Q: The target is a bacterial DUF2380 domain-containing protein: MAARWLLPILVLAAGPAAAQTPVAVFPFELADTSGEAAPSSSHDARIALATDHLARKLEQSGRYRPVDLSPLAAEVAATAPRYDCGGCWLEVARKSGAELAVLPAVHKVSTLISTMDLWVADLRSGQYVAHVTGQIRGDTDTAWLRGVDFLVDERLLRQAPP

The starting design is an 89-residue minibinder: MKFEPLYKINKELTTSDGRRFRLEGITVLTAPADGERYAKAFVVDLDDPDDPDLNMIAIDGDTLEVASAPADFPEEIIEKLKEIIKERY

The predicted pose of the binder on its target:
């Protein structure tokens, strides 16, 4: 009877906390193939804003726990451009203690057209386990934040958790 | 992962019931690890005066499955886009 008394408590305590998968949310990257001569002067601030928003949305879902990448900031920065580096981010992500990496990108296709992509990679296998994509209407902070909302709420969270 | 520039196309696409669309262009995204390609087609509904913006249809370049499309987008137009993508890529 005493041994069974210990087992039921451990089962109940494992539920909600054990369900949140640690994820390394990498900074957004911008691939600009628009040919537009005018510089996108505030994209660094927008990148930070959208990255923080993405991490927060993933945390608020209850499925994921973003890890703190700030101790790896220099190594993370050195992986740019991650969208064109053949997986160079993988070893850096593995140092974070996460189980998944989230790799966000915006592609500015023309003056008015952008797209957003989120890849999720399993850090043990190094394989992508989810990919969601959508159009962004506008080249503004709000358009990027709406893009994140759509891809998280209406695409990624609608799938079985990786 | 490689984001290709927009390949501009000016091709009109029509459904059997006469709805008119124009393919404005295609861009291709190549996944870096396995080379999987996604074609993103940008299409205007020529008969919709209330939505002048481009519609994006994303199609897997290998399987030809639709990865993303607007709700209720005409299947006949998606099938025409798949034929264009398959022939070109």
């Amino acid at each position: 009877m005493a041994a069974r008394w210990l087992l039921p408590i451990l089962v109940l305590a494992a539920g909600p906390a054990a369900a949140q998968t640690p994820v390394a949310v990498f900074p957004f990257e911008l691939a600009d193939t628009s040919g537009e001569a005018a510089p996108s002067s505030s994209h660094d601030a927008r990148i930070a804003l959208a990255t923080d928003h993405l991490a927060r949305k993933l945390e608020q879902s209850g499925r994921y726990r973003p890890v703190d990448l700030s101790p790896l900031a220099a190594e993370v920065a050195a992986t740019a451009p991650r969208y064109d580096c053949g997986g160079c981010w993988l070893e850096v992500a593995r140092k974070s203690g996460a189980e998944l990496a989230v790799l966000p990108a915006v592609h500015k296709v023309s003056t008015l057209i952008s797209t957003m992509d989120l890849w999720v990679a399993d850090l043990r296998s190094g394989q992508y386990v989810a990919h969601v994509t959508g159009q962004i209407r506008g080249d503004t902070d709000t358009a990027w934040l709406r893009g994140v909302d759509f891809l998280v709420d209406e695409r990624l969270l609608r799938q079985a958790p990786p | 992962m490689k984001f290709e520039p927009l390949y501009k196309i000016n091709k009109e696409l029509t459904t059997s019931d006469g709805r008119r669309f124009r393919l404005e262009g295609i861009t291709v995204l190549t996944a870096p690890a396995d080379g999987e390609r996604y074609a993103k087609a940008f299409v205007v509904d020529l008969d919709d005066p209330d939505d002048p913006d481009l519609n994006m249809i994303a199609i897997d370049g290998d399987t030809l499955e639709v990865a993303s499309a607007p709700a209720d987008f005409p299947e006949e137009i998606i099938e025409k886009l798949k034929e264009i993508i398959k022939e070109r890529y």

How does it sit?

A: It lies across the target's strands. Binder Met1 and Phe3 meet target Tyr83, binder Leu29 rests on target Trp119, and binder Phe42 covers target Val109, Ile113 and Thr115. Salt bridges join binder Lys40 to target Asp117, and binder Asp51 and Asp53 to target Arg137. All structures and outcomes here are computed, not measured.

Q: Does F3N+L54Q+M56L help, hurt or make no difference?

A: It is predicted to hurt. Binder Phe3 fits among target Ala31, Tyr83, Ala105 and His107, a patch that asparagine only grazes. Binder Gln54 loses leucine's contacts with target Ile113 and Gln135, while binder Leu56 stays against the target. Lost hydrophobic packing is a likely cause.

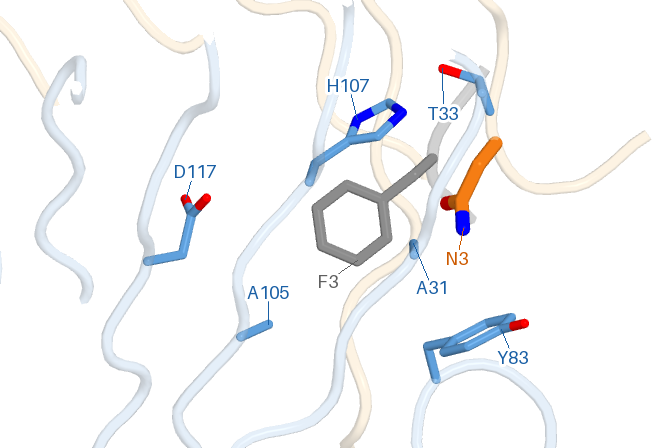
F3N near target Tyr83 and His107, with the old side chain gray, the new one orange and target residues blue. These views use one predicted model apiece and draw its polar contacts as dashes; the text counts only contacts that most of the models share.

Q: Which direction does binding move with P5G+A33L+S68E?

A: Upward, in the prediction, so this variant becomes the parent. Binder Leu33 reaches from its loop to target Trp89, Gln127 and Tyr128, where alanine made little contact. Binder Glu68 trades a hydrogen bond to target Thr133 for a salt bridge with target Arg155. Either gain may outweigh binder Gly5's looser contact with target Thr33.

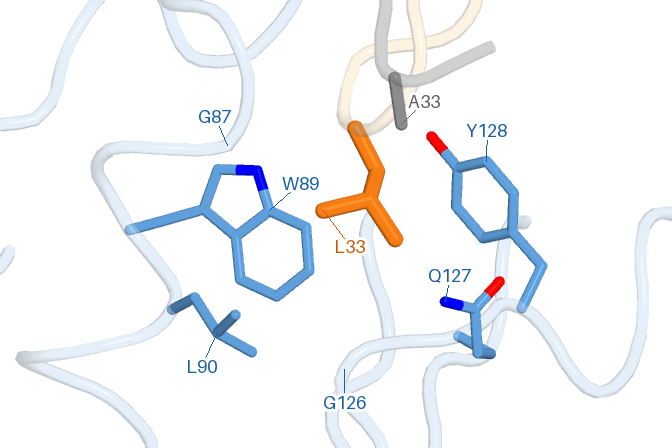
A33L beside target Trp89, Gln127 and Tyr128.

Q: Would binding suffer with K2Q+F3R+L6I?

A: Yes, predicted binding suffers badly. Binder Gln2 loses lysine's salt bridge to target Asp84, and binder Arg3 leaves the patch that phenylalanine occupied. Binder Ile6 still meets target Val109, so the other two substitutions are likelier causes.

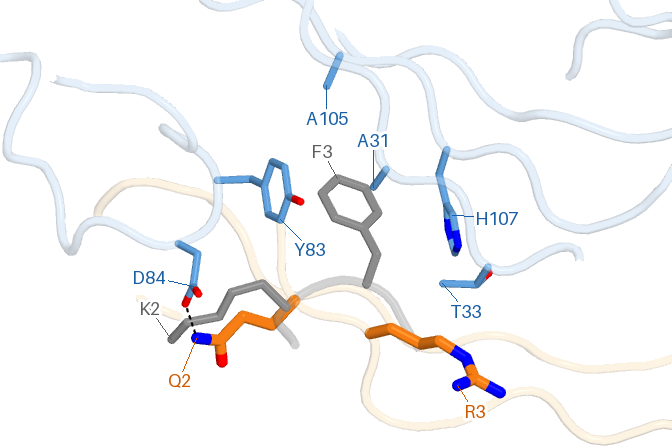
F3R and K2Q near target Tyr83, Asp84 and His107.

Q: What does P32D do to the strength of the complex?

A: It strengthens the modelled complex and is carried forward. In this binder loop, proline lies against target Leu103, Trp119 and Tyr128, whereas aspartate hydrogen-bonds to target Trp89 and Tyr128. Their polar ring groups appear to suit a carboxylate. Binder Met1 also gains contacts, though binder Lys2 loses its salt bridge.

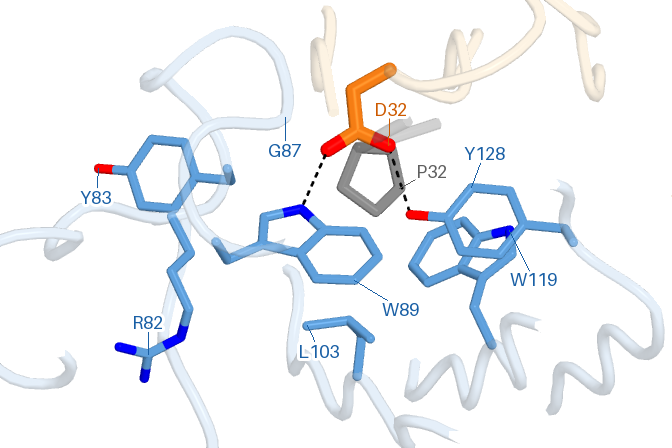
P32D among target Trp89, Trp119 and Tyr128.

Q: Is binding gained or reduced with D53E?

A: Neither; predicted binding is about level, and the parent stays. Both acids pair with target Arg137, so the extra length seems to add nothing.

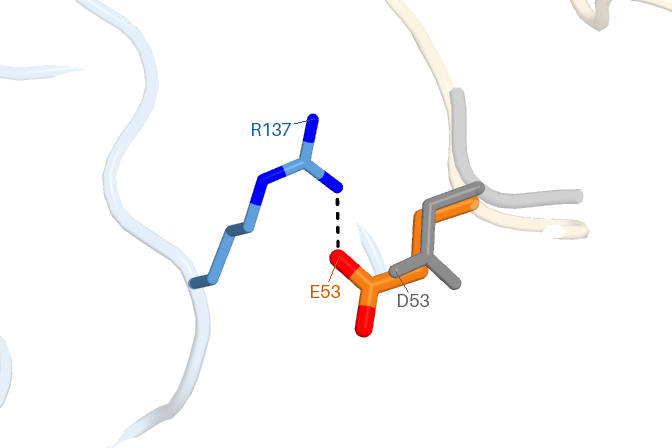
D53E beside target Arg137.

Q: How does L29R+N55T+E68P rate?

A: It hurts predicted binding severely. Binder Arg29 still meets target Trp119, but puts a charge where leucine was nonpolar, and binder Met1 lets go of target Tyr83 and Trp119. Binder Pro68 cannot keep the salt bridge to target Arg155, while binder Thr55 remains peripheral. The disturbance around the tryptophan may contribute.

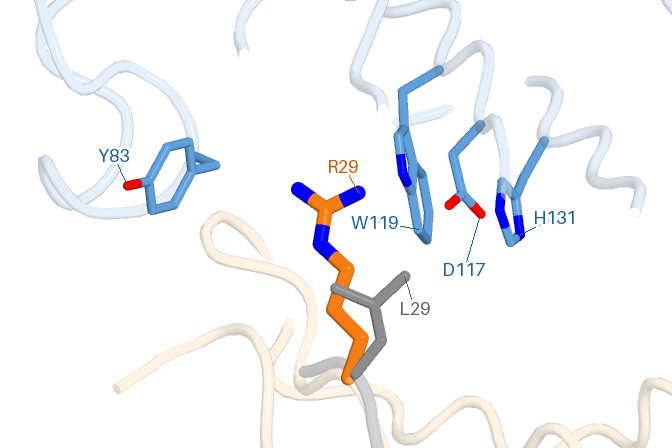
L29R near target Asp117 and Trp119.

Q: Which way does binding go with D32S+F42N+L54M?

A: Sharply downward in the prediction, with no reliable placement of the binder and so no new contacts to interpret. Removing binder Phe42's ring and binder Asp32's carboxylate plausibly weakens two separate footholds.

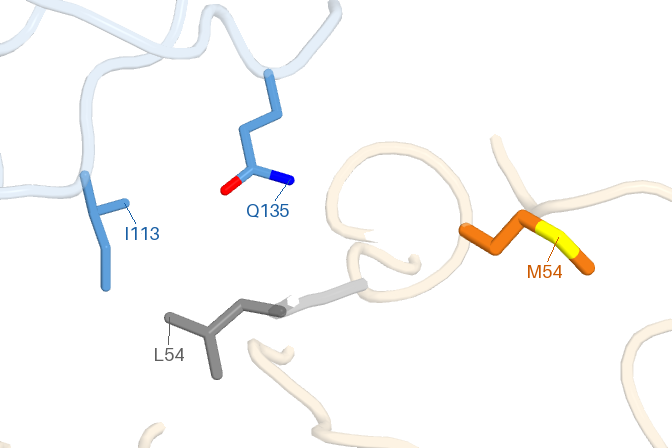
L54M near target Ile113 and Gln135, with the variant laid onto the parent's pose.

Q: If L6F+F42W+E68Q were made, would binding suffer?

A: Yes, a large loss is predicted. Binder Trp42 meets target Gln135 but gives up target Val109, suggesting that the larger ring fits less well. Binder Gln68 loses the salt bridge to target Arg155, while binder Phe6 keeps leucine's contact with target Val109. Their effects cannot be separated.

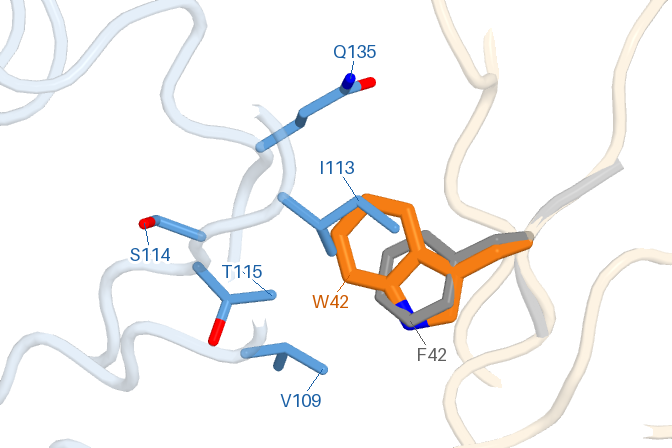
F42W among target Val109, Ile113, Thr115 and Gln135.

Q: How does Y38I+L54P+G61I affect the complex?

A: It is predicted to strengthen it, giving a new parent. Binder Pro54 preserves leucine's packing with target Ile113 and backbone hydrogen bonds to target Gln135 and Arg137, perhaps while stiffening the loop. Binder Ile38 largely releases target His131, which now hydrogen-bonds to binder Glu36, and binder Asn55 gains a bond to target Arg137. Binder Ile61 makes no lasting contact. No single substitution can take the credit.

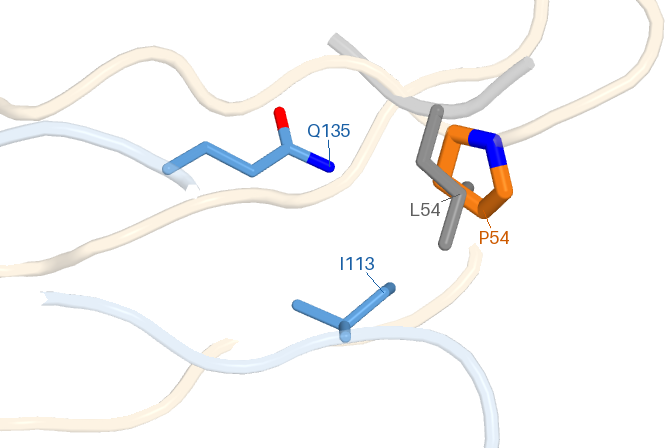
L54P beside target Ile113 and Gln135.

Q: Does G5T+K40Y+A58L gain or lose binding?

A: It loses predicted binding. Binder Tyr40 hydrogen-bonds to target Asp117 and His131 but cannot replace lysine's charge, and binder Asp51 also loses its salt bridge. Those losses may outweigh binder Leu58's new packing against target Thr133. Binder Thr5, like glycine, only brushes the target.

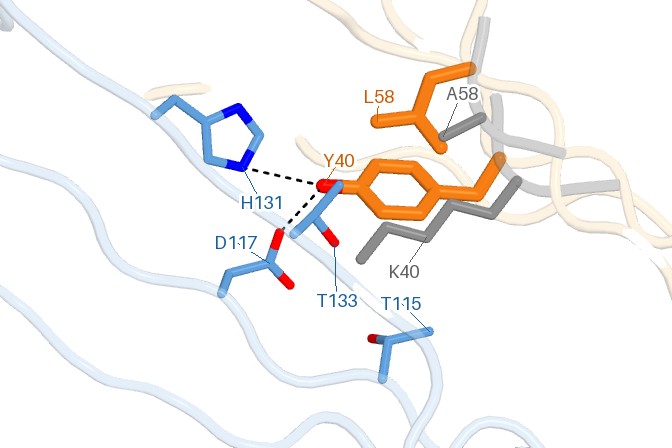
K40Y and A58L near target Asp117, His131 and Thr133.

Q: Is M1F+L29P+K40H helpful, harmful or neutral?

A: Very harmful in the prediction, which leaves the binding arrangement uncertain. Proline lacks a backbone NH and may disrupt the binder strand that holds Leu29 against target Trp119. The lysine that pairs with target Asp117 is gone too.

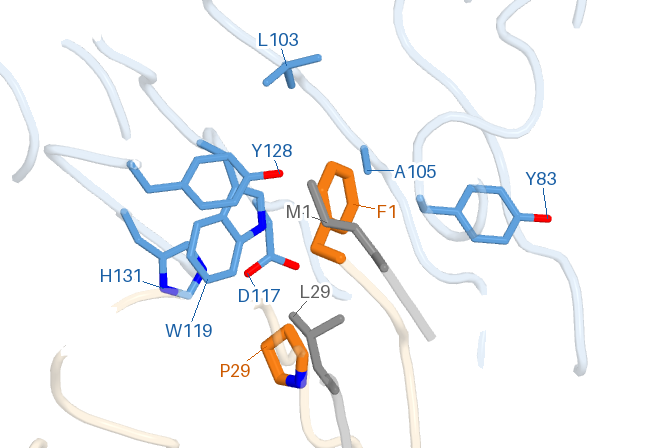
M1F and L29P near target Tyr83, Trp119 and Tyr128.

Q: Where does binding move with M1Q+L33V+F42R?

A: Far downward, as modelled, and the binder sits differently. Binder Gln1 and Val33 lose their predecessors' hold on the target's aromatic residues. Binder Arg42 pairs with target Asp117, apparently a poor exchange for the lost hydrophobic contacts.

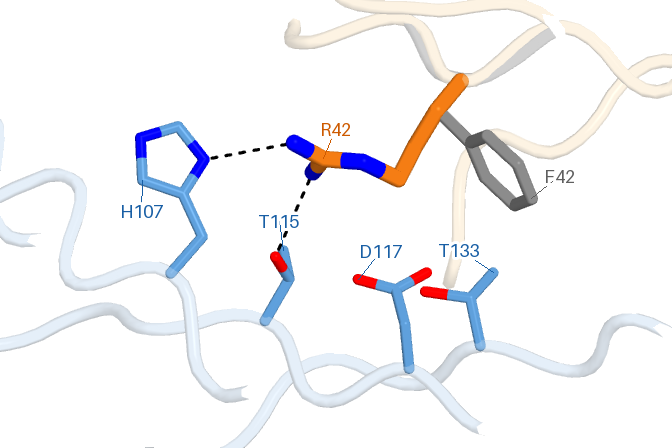
F42R near target Thr115 and Asp117, with the parent laid onto the new pose.

Q: Would M1F+L29K+K40H cost any binding?

A: Yes, predicted binding falls. Binder Phe1 keeps most of methionine's contacts. Binder His40 loses the links to target Thr115 and Asp117, and binder Lys29 takes them over but leaves target Trp119. Only binder position 29 differs from the much poorer M1F+L29P+K40H, supporting the idea that proline does additional damage there.

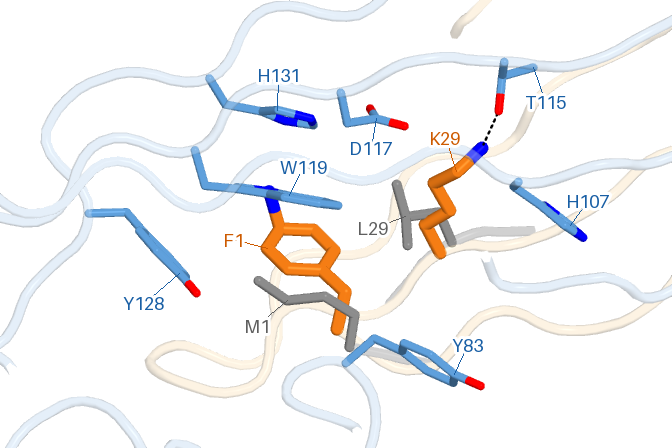
M1F and L29K near target Tyr83, Asp117 and Trp119.

Q: What does E68F do to the complex's strength?

A: Nothing notable is predicted, so the parent stays. Binder Phe68 gives up the salt bridge to target Arg155 but spreads onto target Gly134 and Gln135, retaining target Thr133 and Phe150. Packing seems to compensate for charge.

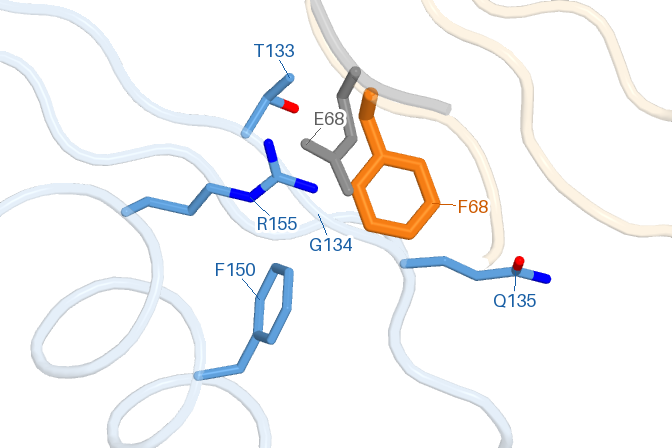
E68F among target Thr133, Phe150 and Arg155.

Q: Is binding gained or reduced with F3R+D34E+F42D?

A: Greatly reduced, by the prediction, and no dependable pose emerges. Binder Asp34 hardly engages the target, so replacing two well-packed phenylalanines with charged residues is the likelier cause.

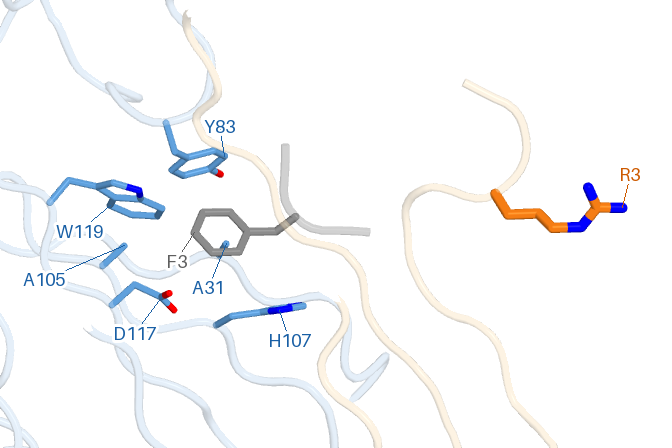
F3R near target Tyr83, His107 and Trp119, with the variant laid onto the parent's pose.

Q: How does G5P+T27A+I85V rate?

A: Neutral in the prediction, and it is not kept. Binder Pro5 regains contact with target Thr33, while binder Ala27 loses most of threonine's contact with target His107. These changes may cancel, or both may be minor. Binder position 85, in a helix, does not engage the target.

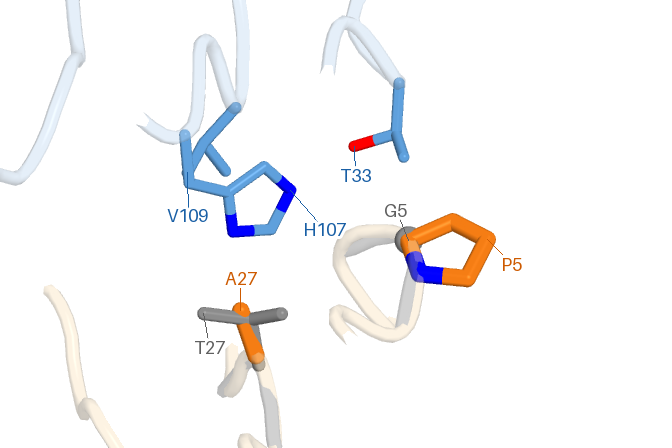
T27A and G5P near target Thr33, His107 and Val109.

Q: Which direction does binding take with F42Y+D53A+N55G?

A: Predicted binding stays about flat, leaving the parent in place. Binder Tyr42 covers the same target residues as phenylalanine, consistent with their similar rings. Binder Asp53 already has little contact with target Arg137 in this parent, and binder Gly55 drops a hydrogen bond to that arginine without evident net cost.

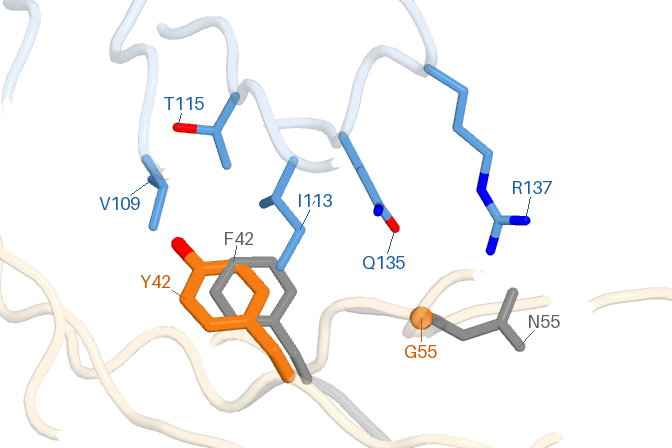
F42Y and N55G near target Val109, Ile113 and Arg137.

Q: Would binding suffer with E36R?

A: No, it is expected to hold steady, and the parent is retained. Binder Glu36's hydrogen bond to target His131 gives way to arginine lying against target Trp119, apparently an even trade.

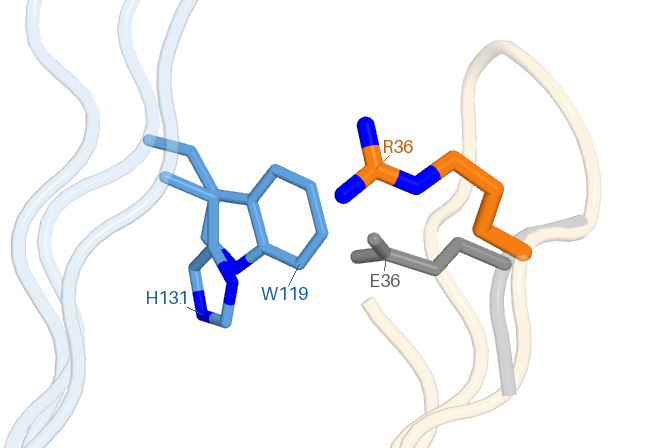
E36R beside target Trp119 and His131.

Q: Which design comes out best overall?

A: The one carrying P5G+P32D+A33L+Y38I+L54P+G61I+S68E, which has a confidently modelled interface and is predicted to bind far better than the start: MKFEGLYKINKELTTSDGRRFRLEGITVLTADLDGERIAKAFVVDLDDPDDPDPNMIAIDIDTLEVAEAPADFPEEIIEKLKEIIKERY

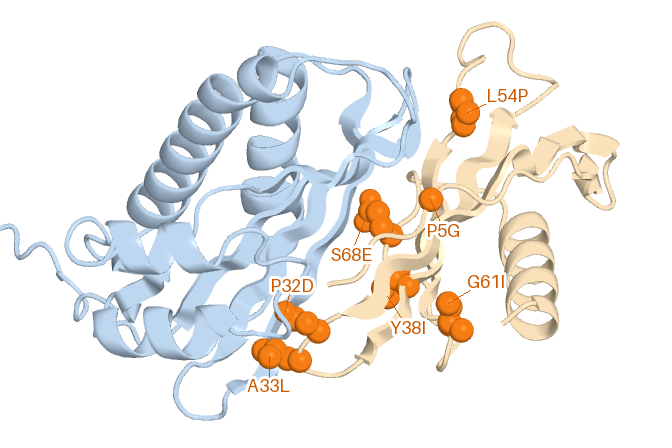
The final complex, with the target pale blue, the binder pale orange and side chains that differ from the start as orange spheres.

Q: What does this target want from a binder?

A: The predictions favor hydrophobic anchors with well-placed polar partners. On the binder, that means Phe3 against target Tyr83 and His107, and phenylalanine or tyrosine at 42 over target Val109, Ile113 and Thr115. Binder Met1, Leu29 and Leu33 cover the target's aromatic residues, and binder Pro54 and Met56 hold the region around target Ile113 and Gln135.

They also favor binder Lys40 opposite target Asp117, and binder Asp32 bonding to target Trp89 and Tyr128, the only gain traced to a single substitution. Binder positions 36, 53 and 68 allow some variety.

They disfavor polar or charged replacements for binder Phe3, small polar, charged or oversized residues at 42, a positive charge or especially proline at 29, and losing the lysine at 40. Those cautions are inferred from combined substitutions, so each one's share remains uncertain.